Fitting a minibinder to RABL2B

A surface that mixes oily and charged side chains poses an awkward problem: a binder has to cover the oily ones without stranding the charges away from water. This site on mammalian RAB, member of RAS oncogene family like 2B (RABL2B), is such a surface, with phenylalanines and leucines lying among acidic residues. All structures and binding effects described here come from computation, and none has been measured.

The target sequence is: MAEDRARPGELDQTKYDADDSVKIICLGDSAVGKSKLMERFLMDGFRPQQLSTYALTLYKHMATVDGKTVLVDFWDTAGQERFQSMHASYYHKAHACIMVFDVQRKVTYKNLHTWYTELREFRPEIPCIVVANKIDADIKVTQKSFNFARKFSLPLYFVSAADGTNVVKLFNDAIRLAVSYKQNSQDFMDEVLQELENFDLEQKAAGDPAPDREQRGAVEGPAPS

The starting minibinder is: GLKAEVRRAMARPRSLKDVPAIGREMLAVLRNAEGVSRREIREGLEELERLTRKGYRKFWRQQ

Backbone model:
């Protein structure tokens, strides 16, 4: 979890008072242009405050969706090669994913399956957008069919971080999807996961819960009886 | 049992909004279950988790 790392210089988030907040994560091979897409979008909009750690770069952006303000946390692993201890925290409470490949490098497209499999292991339910970046190098790729996106019924965006083509549309649509997911889920998936964790913690603590839990029909240690 | 009850309930949603609404009804049942082993309650919670994820994936794909 990125929260277990020191974040010196993290800004007071109360300055970004908003009606709601969402977390959007980016996935894809290095050098597909994830960070440049982020920079292109953020340079064209409100000036967000960038926070970074050893393995994680956080960008905050204030958006308006249906007349309400939304604080958007964008998570990116740009410039980092070590991901193992951070994979769970990277995905935690994410409301949408942007998954990027480079149209000029077939391996980055092939690797989408690996990224998608990892995503669905941690967040099987959130919306995911597939992004074909660097179309400025060959605009005819926009006429091609991409079986990965069709197989998994994922929206596909053709973009160029270099010239800005479709970048604002991509991120605004991703924000709308994240907000829609959060509103429709009402964080229920997180509530269920918390219930399971609390249940397991009470079992491990071996009777540390208050006696009134036993009186409510939950029998601790039925096996010892 | 509780697992089967969760399965029946989580077959009812017709849209994304139905998933948390019906899911919360089942979560309340599991929280307030009496006369059932902790193992059975945990199996019900695991099934609720699984079917909640499945429900969101199903209705998100249909959009």
């Amino acid at each position: 979890m990125a929260e277990d790392r020191a974040r010196p210089g993290e800004l007071d988030q109360t300055k970004y008072d908003a009606d709601d907040s969402v977390k959007i994560i980016c996935l894809g091979d290095s050098a597909v242009g994830k960070s440049k897409l982020m920079e292109r979008f953020l340079m064209d909009g409100f000036r967000p405050q960038q926070l970074s750690t050893y393995a994680l770069t956080l960008y905050k952006h204030m958006a308006t969706v249906d007349g309400k303000t939304v604080l958007v946390d964008f998570w990116d692993t740009a410039g980092q090669e070590r991901f193992q201890s951070m994979h769970a925290s990277y995905y935690h409470k994410a409301h949408a994913c942007i998954m990027v490949f480079d149209v000029q490098r077939k391996v980055t497209y092939k690797n989408l399956h690996t990224w998608y499999t990892e995503l669905r292991e941690f967040r099987p339910e959130i919306p995911c957008i597939v992004v074909a970046n660097k179309i400025d190098a060959d605009i005819k790729v926009t006429q091609k069919s991409f079986n990965f996106a069709r197989k998994f019924s994922l929206p596909l965006y053709f973009v160029s971080a270099a010239d800005g083509t479709n970048v604002v549309k991509l991120f605004n649509d991703a924000i709308r999807l994240a907000v829609s997911y959060k509103q429709n889920s009402q964080d229920f998936m997180d509530e269920v996961l918390q219930e399971l964790e609390n249940f397991d913690l009470e079992q491990k603590a071996a009777g540390d819960p208050a006696p009134d839990r036993e009186q409510r029909g939950a029998v601790e240690g039925p096996a010892p009886s | 049992g509780l697992k089967a009850e969760v399965r029946r309930a989580m077959a009812r949603p017709r849209s994304l909004k139905d998933v948390p609404a019906i899911g919360r009804e089942m979560l309340a049942v599991l929280r307030n279950a009496e006369g059932v082993s902790r193992r059975e309650i945990r199996e019900g919670l695991e099934e609720l988790e699984r079917l909640t994820r499945k429900g969101y994936r199903k209705f998100w794909r249909q959009q």

Residues numbered up to 63 belong to the binder, and those above 100 to the target. The binder makes contact through its second and third helices. Each mutant is built from the current lead and compared with it, beginning with the starting design.

The first mutant combines Leu27Tyr, Arg31Val, Glu46Ala and Arg57Phe. Leu27 rests against the target's Phe188, Glu191 and Glu195, and Arg31 forms salt bridges with both glutamates. Glu46 grazes Leu196, while Arg57 touches Pro124. This mutant is predicted to bind much more weakly, with no reliable placement on the target. Losing the salt bridges is a plausible cause, though any of the substitutions could contribute.

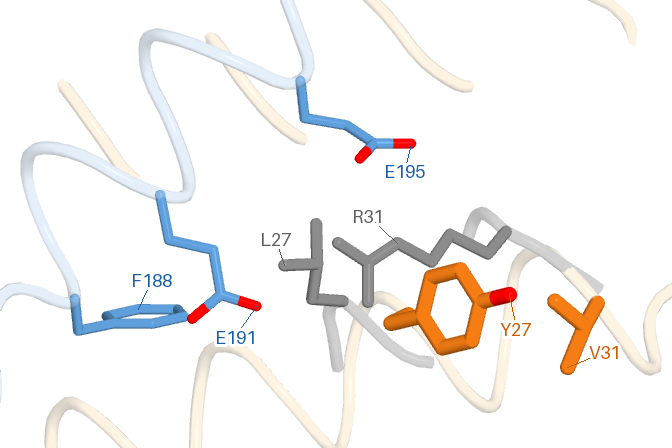
Leu27Tyr and Arg31Val overlaid on the lead's pose near Phe188, Glu191 and Glu195, with old side chains gray, new ones orange and target residues blue. Each close-up shows one of several predicted models, with close polar atoms joined by dashes; the text goes by what most predictions agree on, which may be fewer bonds.

Next come Lys17Met and Thr52Ala. Lys17 only brushes Asn184, whereas Thr52 sits against Phe188 and Met189. Predicted binding is essentially unchanged, and the starting design stays. Met17 makes no lasting contact, but Ala52 reaches both of the threonine's partners, suggesting that the hydroxyl is dispensable.

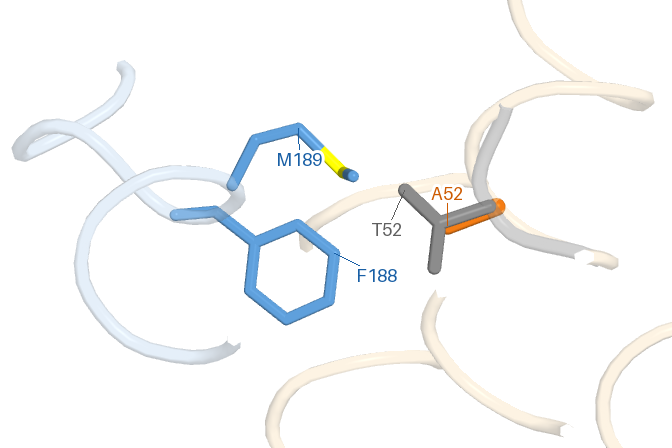
Thr52Ala beside the target's Phe188 and Met189, with the old binder overlaid on the new pose.

Arg42Tyr, Leu45Phe, Glu49His and Trp60Tyr all alter the third helix. Arg42 and Leu45 cover Leu196 and Phe199, with Arg42 also pairing with Asp200. Glu49 lies against Met189, Val192, Leu193 and Leu196, and Trp60 meets Pro127 and Tyr181. The result is predicted to bind more tightly and becomes the current lead.

The binder shifts in this model. Tyr42 and Phe45 keep the hydrophobic contacts, Tyr42 hydrogen-bonds to Arg216, and His49 touches Val192, Leu193 and Arg216. Tyr60 moves to Tyr116, Thr117 and Arg120, while the unchanged Arg53 gains a salt bridge to Glu121. Aromatic rings may suit the oily stretch better than the charges they replace at 42 and 49, but no single substitution can take the credit.

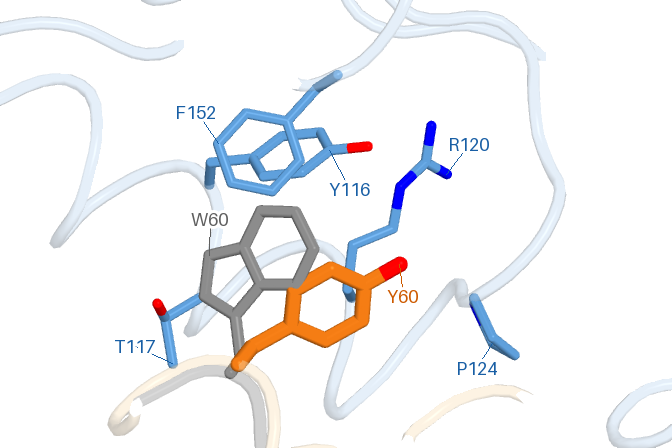
Trp60Tyr near the target's Tyr116, Thr117 and Arg120, with the old binder overlaid on the new pose.

Arg53Lys changes the residue that now pairs with Glu121 and touches Phe122 and Met189. The lysine version is predicted to bind more weakly. It still reaches Glu121 and Met189, but loses the salt bridge and Phe122. Arginine's broad, flat guanidinium group can probably serve an acid and a ring together in a way that lysine's amine cannot.

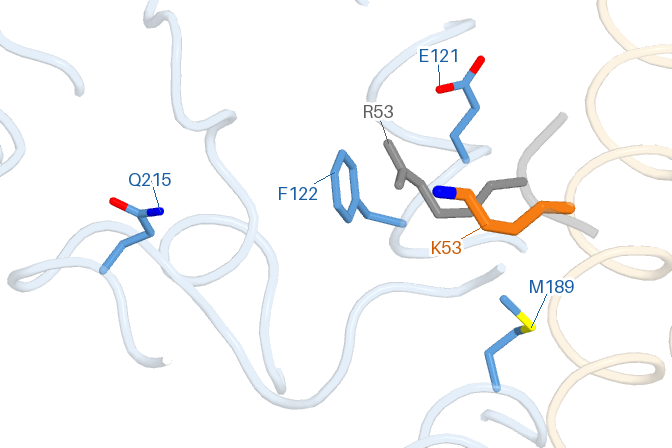
Arg53Lys among the target's Glu121, Phe122 and Met189.

Another mutant carries Tyr42Lys, Leu48Phe, Tyr56Val and Gln63Val. Tyr42 meets Leu196, Phe199 and Arg216; Leu48 touches Phe188 and Val192; and Tyr56 leans on Pro124. Gln63 touches Phe152 and hydrogen-bonds through its backbone to Lys151. Far weaker binding is predicted, and the model finds no dependable arrangement. Changes this widespread leave the cause open.

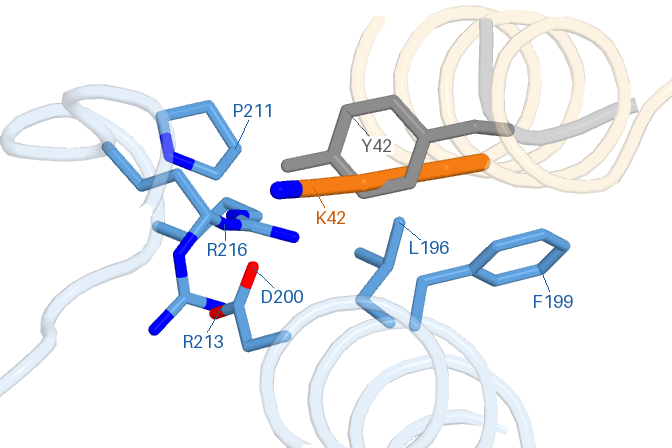
Tyr42Lys overlaid on the lead's pose near Leu196, Phe199 and Arg216.

Arg53Trp puts a large ring in place of the arginine that contacts Glu121, Phe122 and Met189. This mutant is predicted to bind much more weakly, without settling into a clear position. Tryptophan cannot form a salt bridge, and its rigid bulk may fit poorly here.

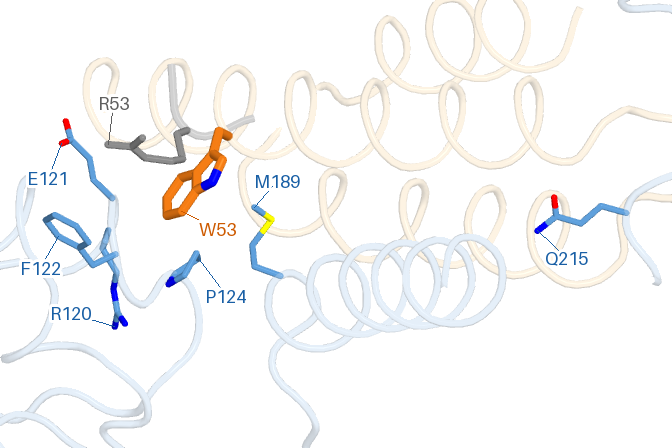
Arg53Trp near the target's Glu121, Phe122 and Met189.

Tyr56Trp enlarges the ring that rests on Pro124. Predicted binding falls sharply. Trp56 still touches the proline, so the contacts do not explain the loss; the larger shape or missing hydroxyl may matter.

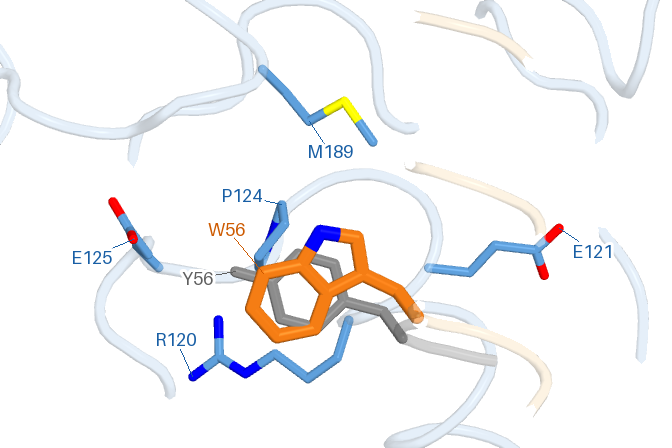
Tyr56Trp beside the target's Pro124 and Glu125.

At the binder's tail, Gln63Asp replaces the residue that meets Lys151 and Phe152. The mutant is predicted to bind far more weakly. Asp63 holds no stable contact, and Arg57 loses touch with Glu121. An acid might seem a natural partner for Lys151, but the original bond uses the binder's backbone, and the added charge may disfavor that arrangement.

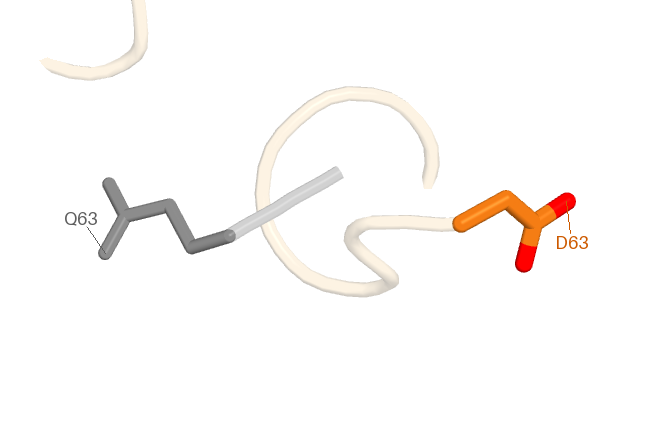
Gln63Asp with the old binder overlaid on the new pose and no target residue close enough to draw.

Gly35Asn alters a loop residue that has no regular contact with the target. It is predicted to bind more tightly and is carried forward in the current lead. Asn35 also stays clear of the target, and Arg53 loses its contact with Met189. Neither explains the gain, which might come from the shape of the loop between the two binding helices.

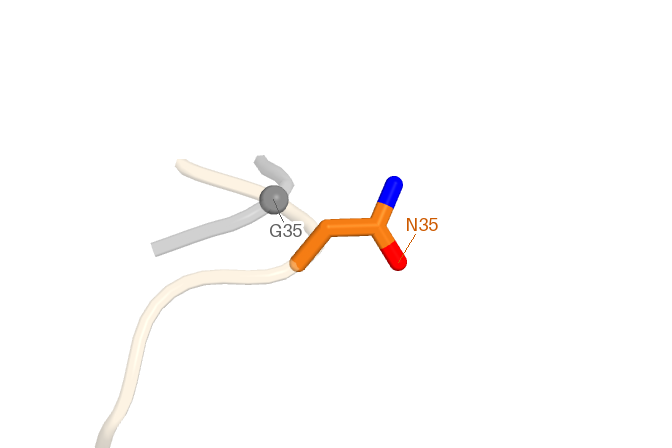
Gly35Asn, with no target residue close enough to draw.

Arg50Asn and Arg53Glu are tried together. Arg50 skims Gln215, while Arg53 hydrogen-bonds to that residue's backbone and engages Glu121 and Phe122. The pair is predicted to bind much more weakly, with an uncertain placement. Repulsion between Glu53 and Glu121 is a likely contributor, although it is not tested alone.

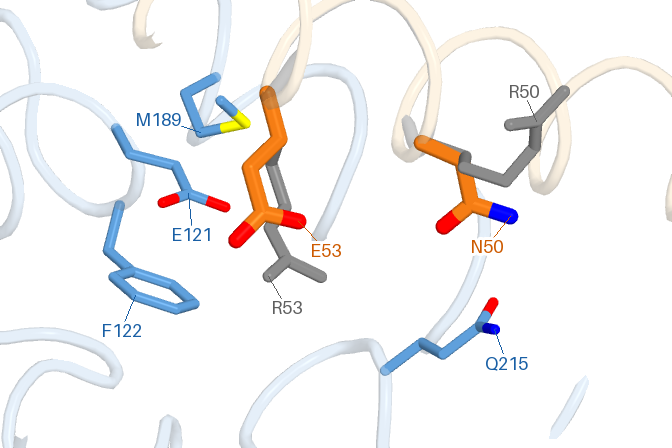
Arg53Glu and Arg50Asn overlaid on the lead's pose near Glu121, Phe122 and Gln215.

Leu27Val, Arg31Leu, Tyr56Phe and Arg61Ile span both binding helices. Leu27 touches Phe188 and Glu191, Arg31 bridges Glu191 and Glu195, Tyr56 meets Pro124 and Met189, and Arg61 grazes His113 and Thr117. Much weaker binding is predicted, and no convincing complex emerges. As in the first mutant, a hydrophobic residue at 31 cannot pair with the glutamates, which may be part of the reason.

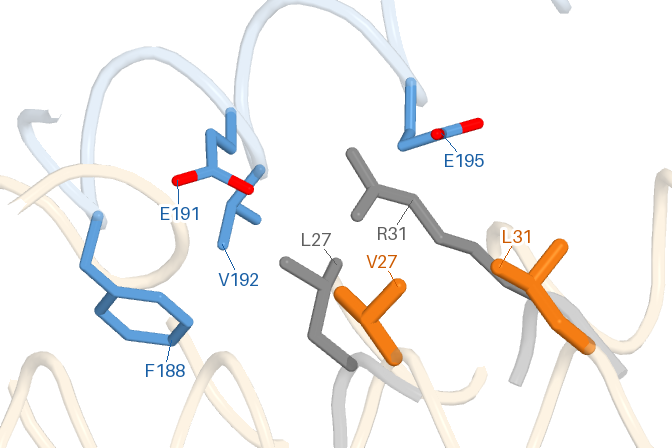
Leu27Val and Arg31Leu overlaid on the lead's pose near Phe188, Glu191 and Glu195.

Val19Ile and Gln63Asn pair a position that has no steady partner with the tail residue touching Lys151 and Phe152. This mutant is predicted to bind more tightly, and both substitutions enter the current lead. Ile19 remains out of contact. Asn63 keeps the backbone hydrogen bond but gives up Phe152, which Tyr60 now touches, and Leu27 gains Val192. The contrast with aspartate suggests that a neutral amide suits the tail, though the gain could belong to either substitution.

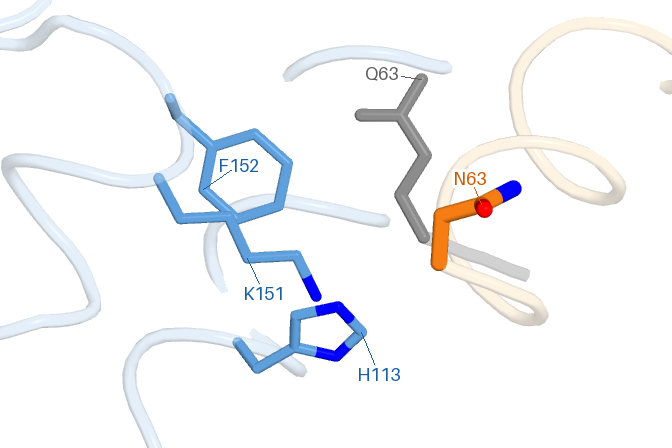
Gln63Asn near the target's His113, Lys151 and Phe152.

Tyr42Gln and Arg53Tyr follow. Tyr42 covers Leu196, Phe199 and Pro211 and bonds to Arg216, while Arg53 engages Glu121, Phe122 and Gln215. The prediction is for far weaker binding, with no well-defined position. Removing either the ring at 42 or the charge at 53 could be responsible.

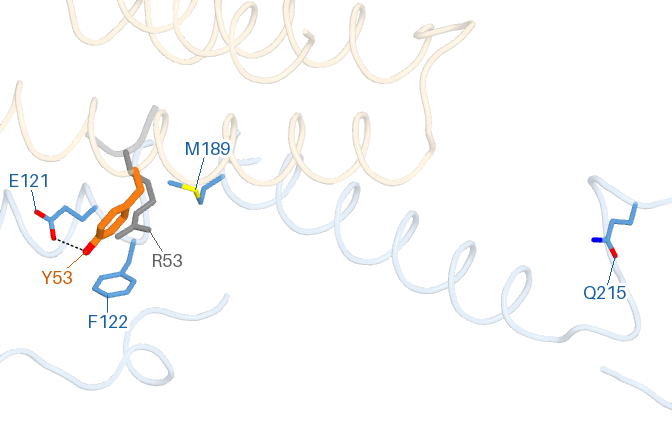
Arg53Tyr beside the target's Glu121, Phe122 and Gln215.

In the mutant with Glu46Ala and Arg57Val, the original glutamate only brushes Leu196 and Arg216, whereas the arginine forms a salt bridge with Glu121. It is predicted to bind much more weakly and cannot be placed reliably. The lost bridge is the more obvious suspect, but alanine at 46 also appeared in the first mutant and cannot be cleared.

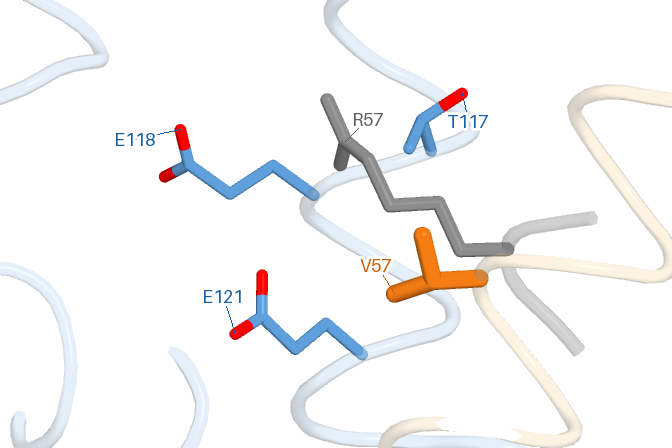
Arg57Val near the target's Thr117, Glu118 and Glu121.

Arg38Phe and Tyr60Phe act at opposite ends of the third helix. Arg38 touches Phe199 and pairs with Glu202. Tyr60 lies against Tyr116, Thr117, Arg120 and Phe152, with backbone hydrogen bonds to His113 and Thr117. Predicted binding drops steeply, and the placement becomes doubtful. Phenylalanine could in principle keep those backbone bonds, so the lost charge at 38 or hydroxyl at 60 may be the cause.

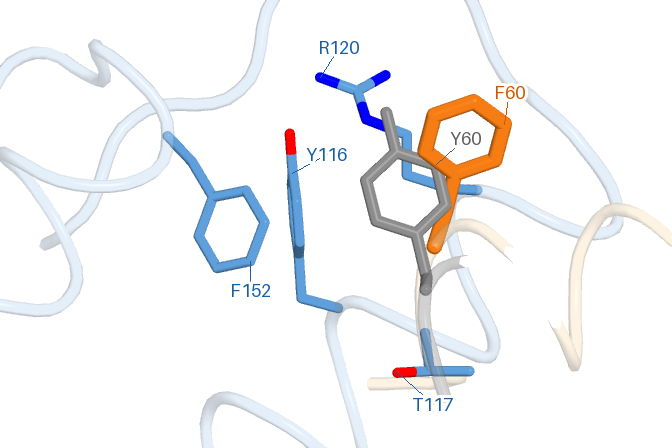
Tyr60Phe overlaid on the lead's pose near Tyr116, Thr117, Arg120 and Phe152.

Ile41Val, Tyr42Trp, Glu46Asp and Arg53Lys each stay within a chemical family. Ile41 and Tyr42 share Phe199, Tyr42 also reaches Leu196, Pro211 and Arg216, Glu46 is marginal, and Arg53 holds Glu121, Phe122 and Gln215. Together they are predicted to bind far more weakly. The binder shifts, Val41 loses contact, Trp42 and Asp46 merely graze Leu196, and Lys53 touches only Met189. Similar chemistry apparently does not guarantee a similar fit.

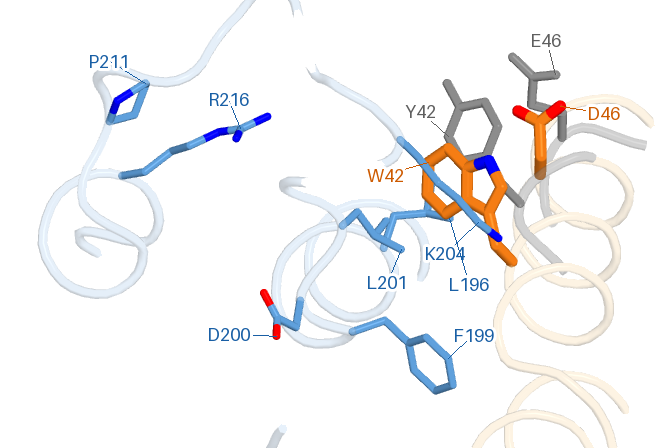
Tyr42Trp and Glu46Asp near the target's Leu196, Phe199 and Arg216.

Arg31Lys changes the side chain bridging Glu191 and Glu195. The mutant is predicted to bind more weakly. Lys31 keeps Glu195 but loses Glu191, while the Leu27 contact with Val192 and the Tyr42 bond to Arg216 also disappear. Arginine's forked tip is probably better able to span both acids.

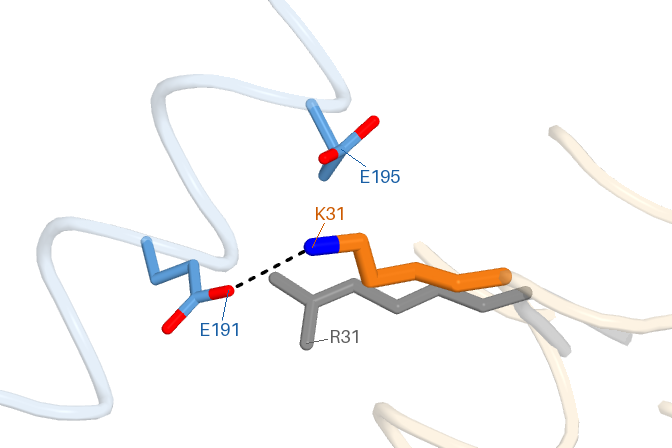
Arg31Lys beside the target's Glu191 and Glu195.

The best design overall carries Val19Ile, Gly35Asn, Arg42Tyr, Leu45Phe, Glu49His, Trp60Tyr and Gln63Asn. It is predicted to bind much more tightly than the start, with a confidently modelled interface.

Its sequence is: GLKAEVRRAMARPRSLKDIPAIGREMLAVLRNAENVSRREIYEGFEELHRLTRKGYRKFYRQN

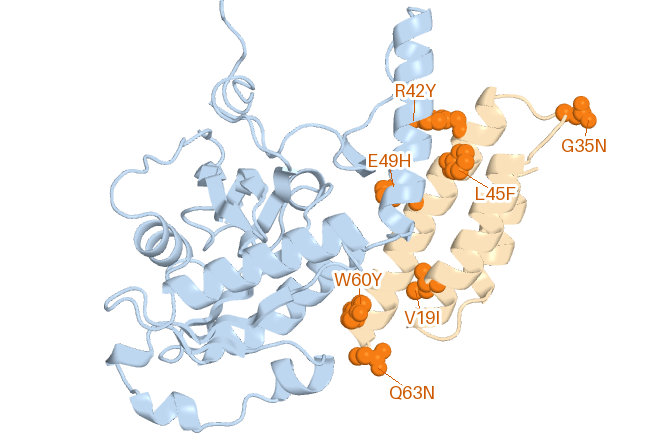
The final complex, with the target pale blue, the binder pale orange and side chains that differ from the start shown as orange spheres.

The predictions favor a binder that covers the target's Phe188, Val192, Leu196 and Phe199 with hydrophobic and aromatic side chains: Leu27, Ile41, Tyr42, Phe45, Leu48 and His49. Tyrosines at 56 and 60 extend that coverage to Pro124 and the helix bearing Tyr116, although most of these choices were never isolated.

Around this core, the models favor arginines facing acids. The evidence is clearest for Arg31 with Glu191 and Glu195, and for Arg53 with Glu121, since lysine falls short at both positions. Arg24, Arg38 and Arg57 supply further salt bridges. A small residue appears sufficient at 52, and asparagine suits loop position 35 and the tail. The predictions argue against stripping out the paired arginines, placing tryptophan at 53 or 56, or ending the chain with aspartate.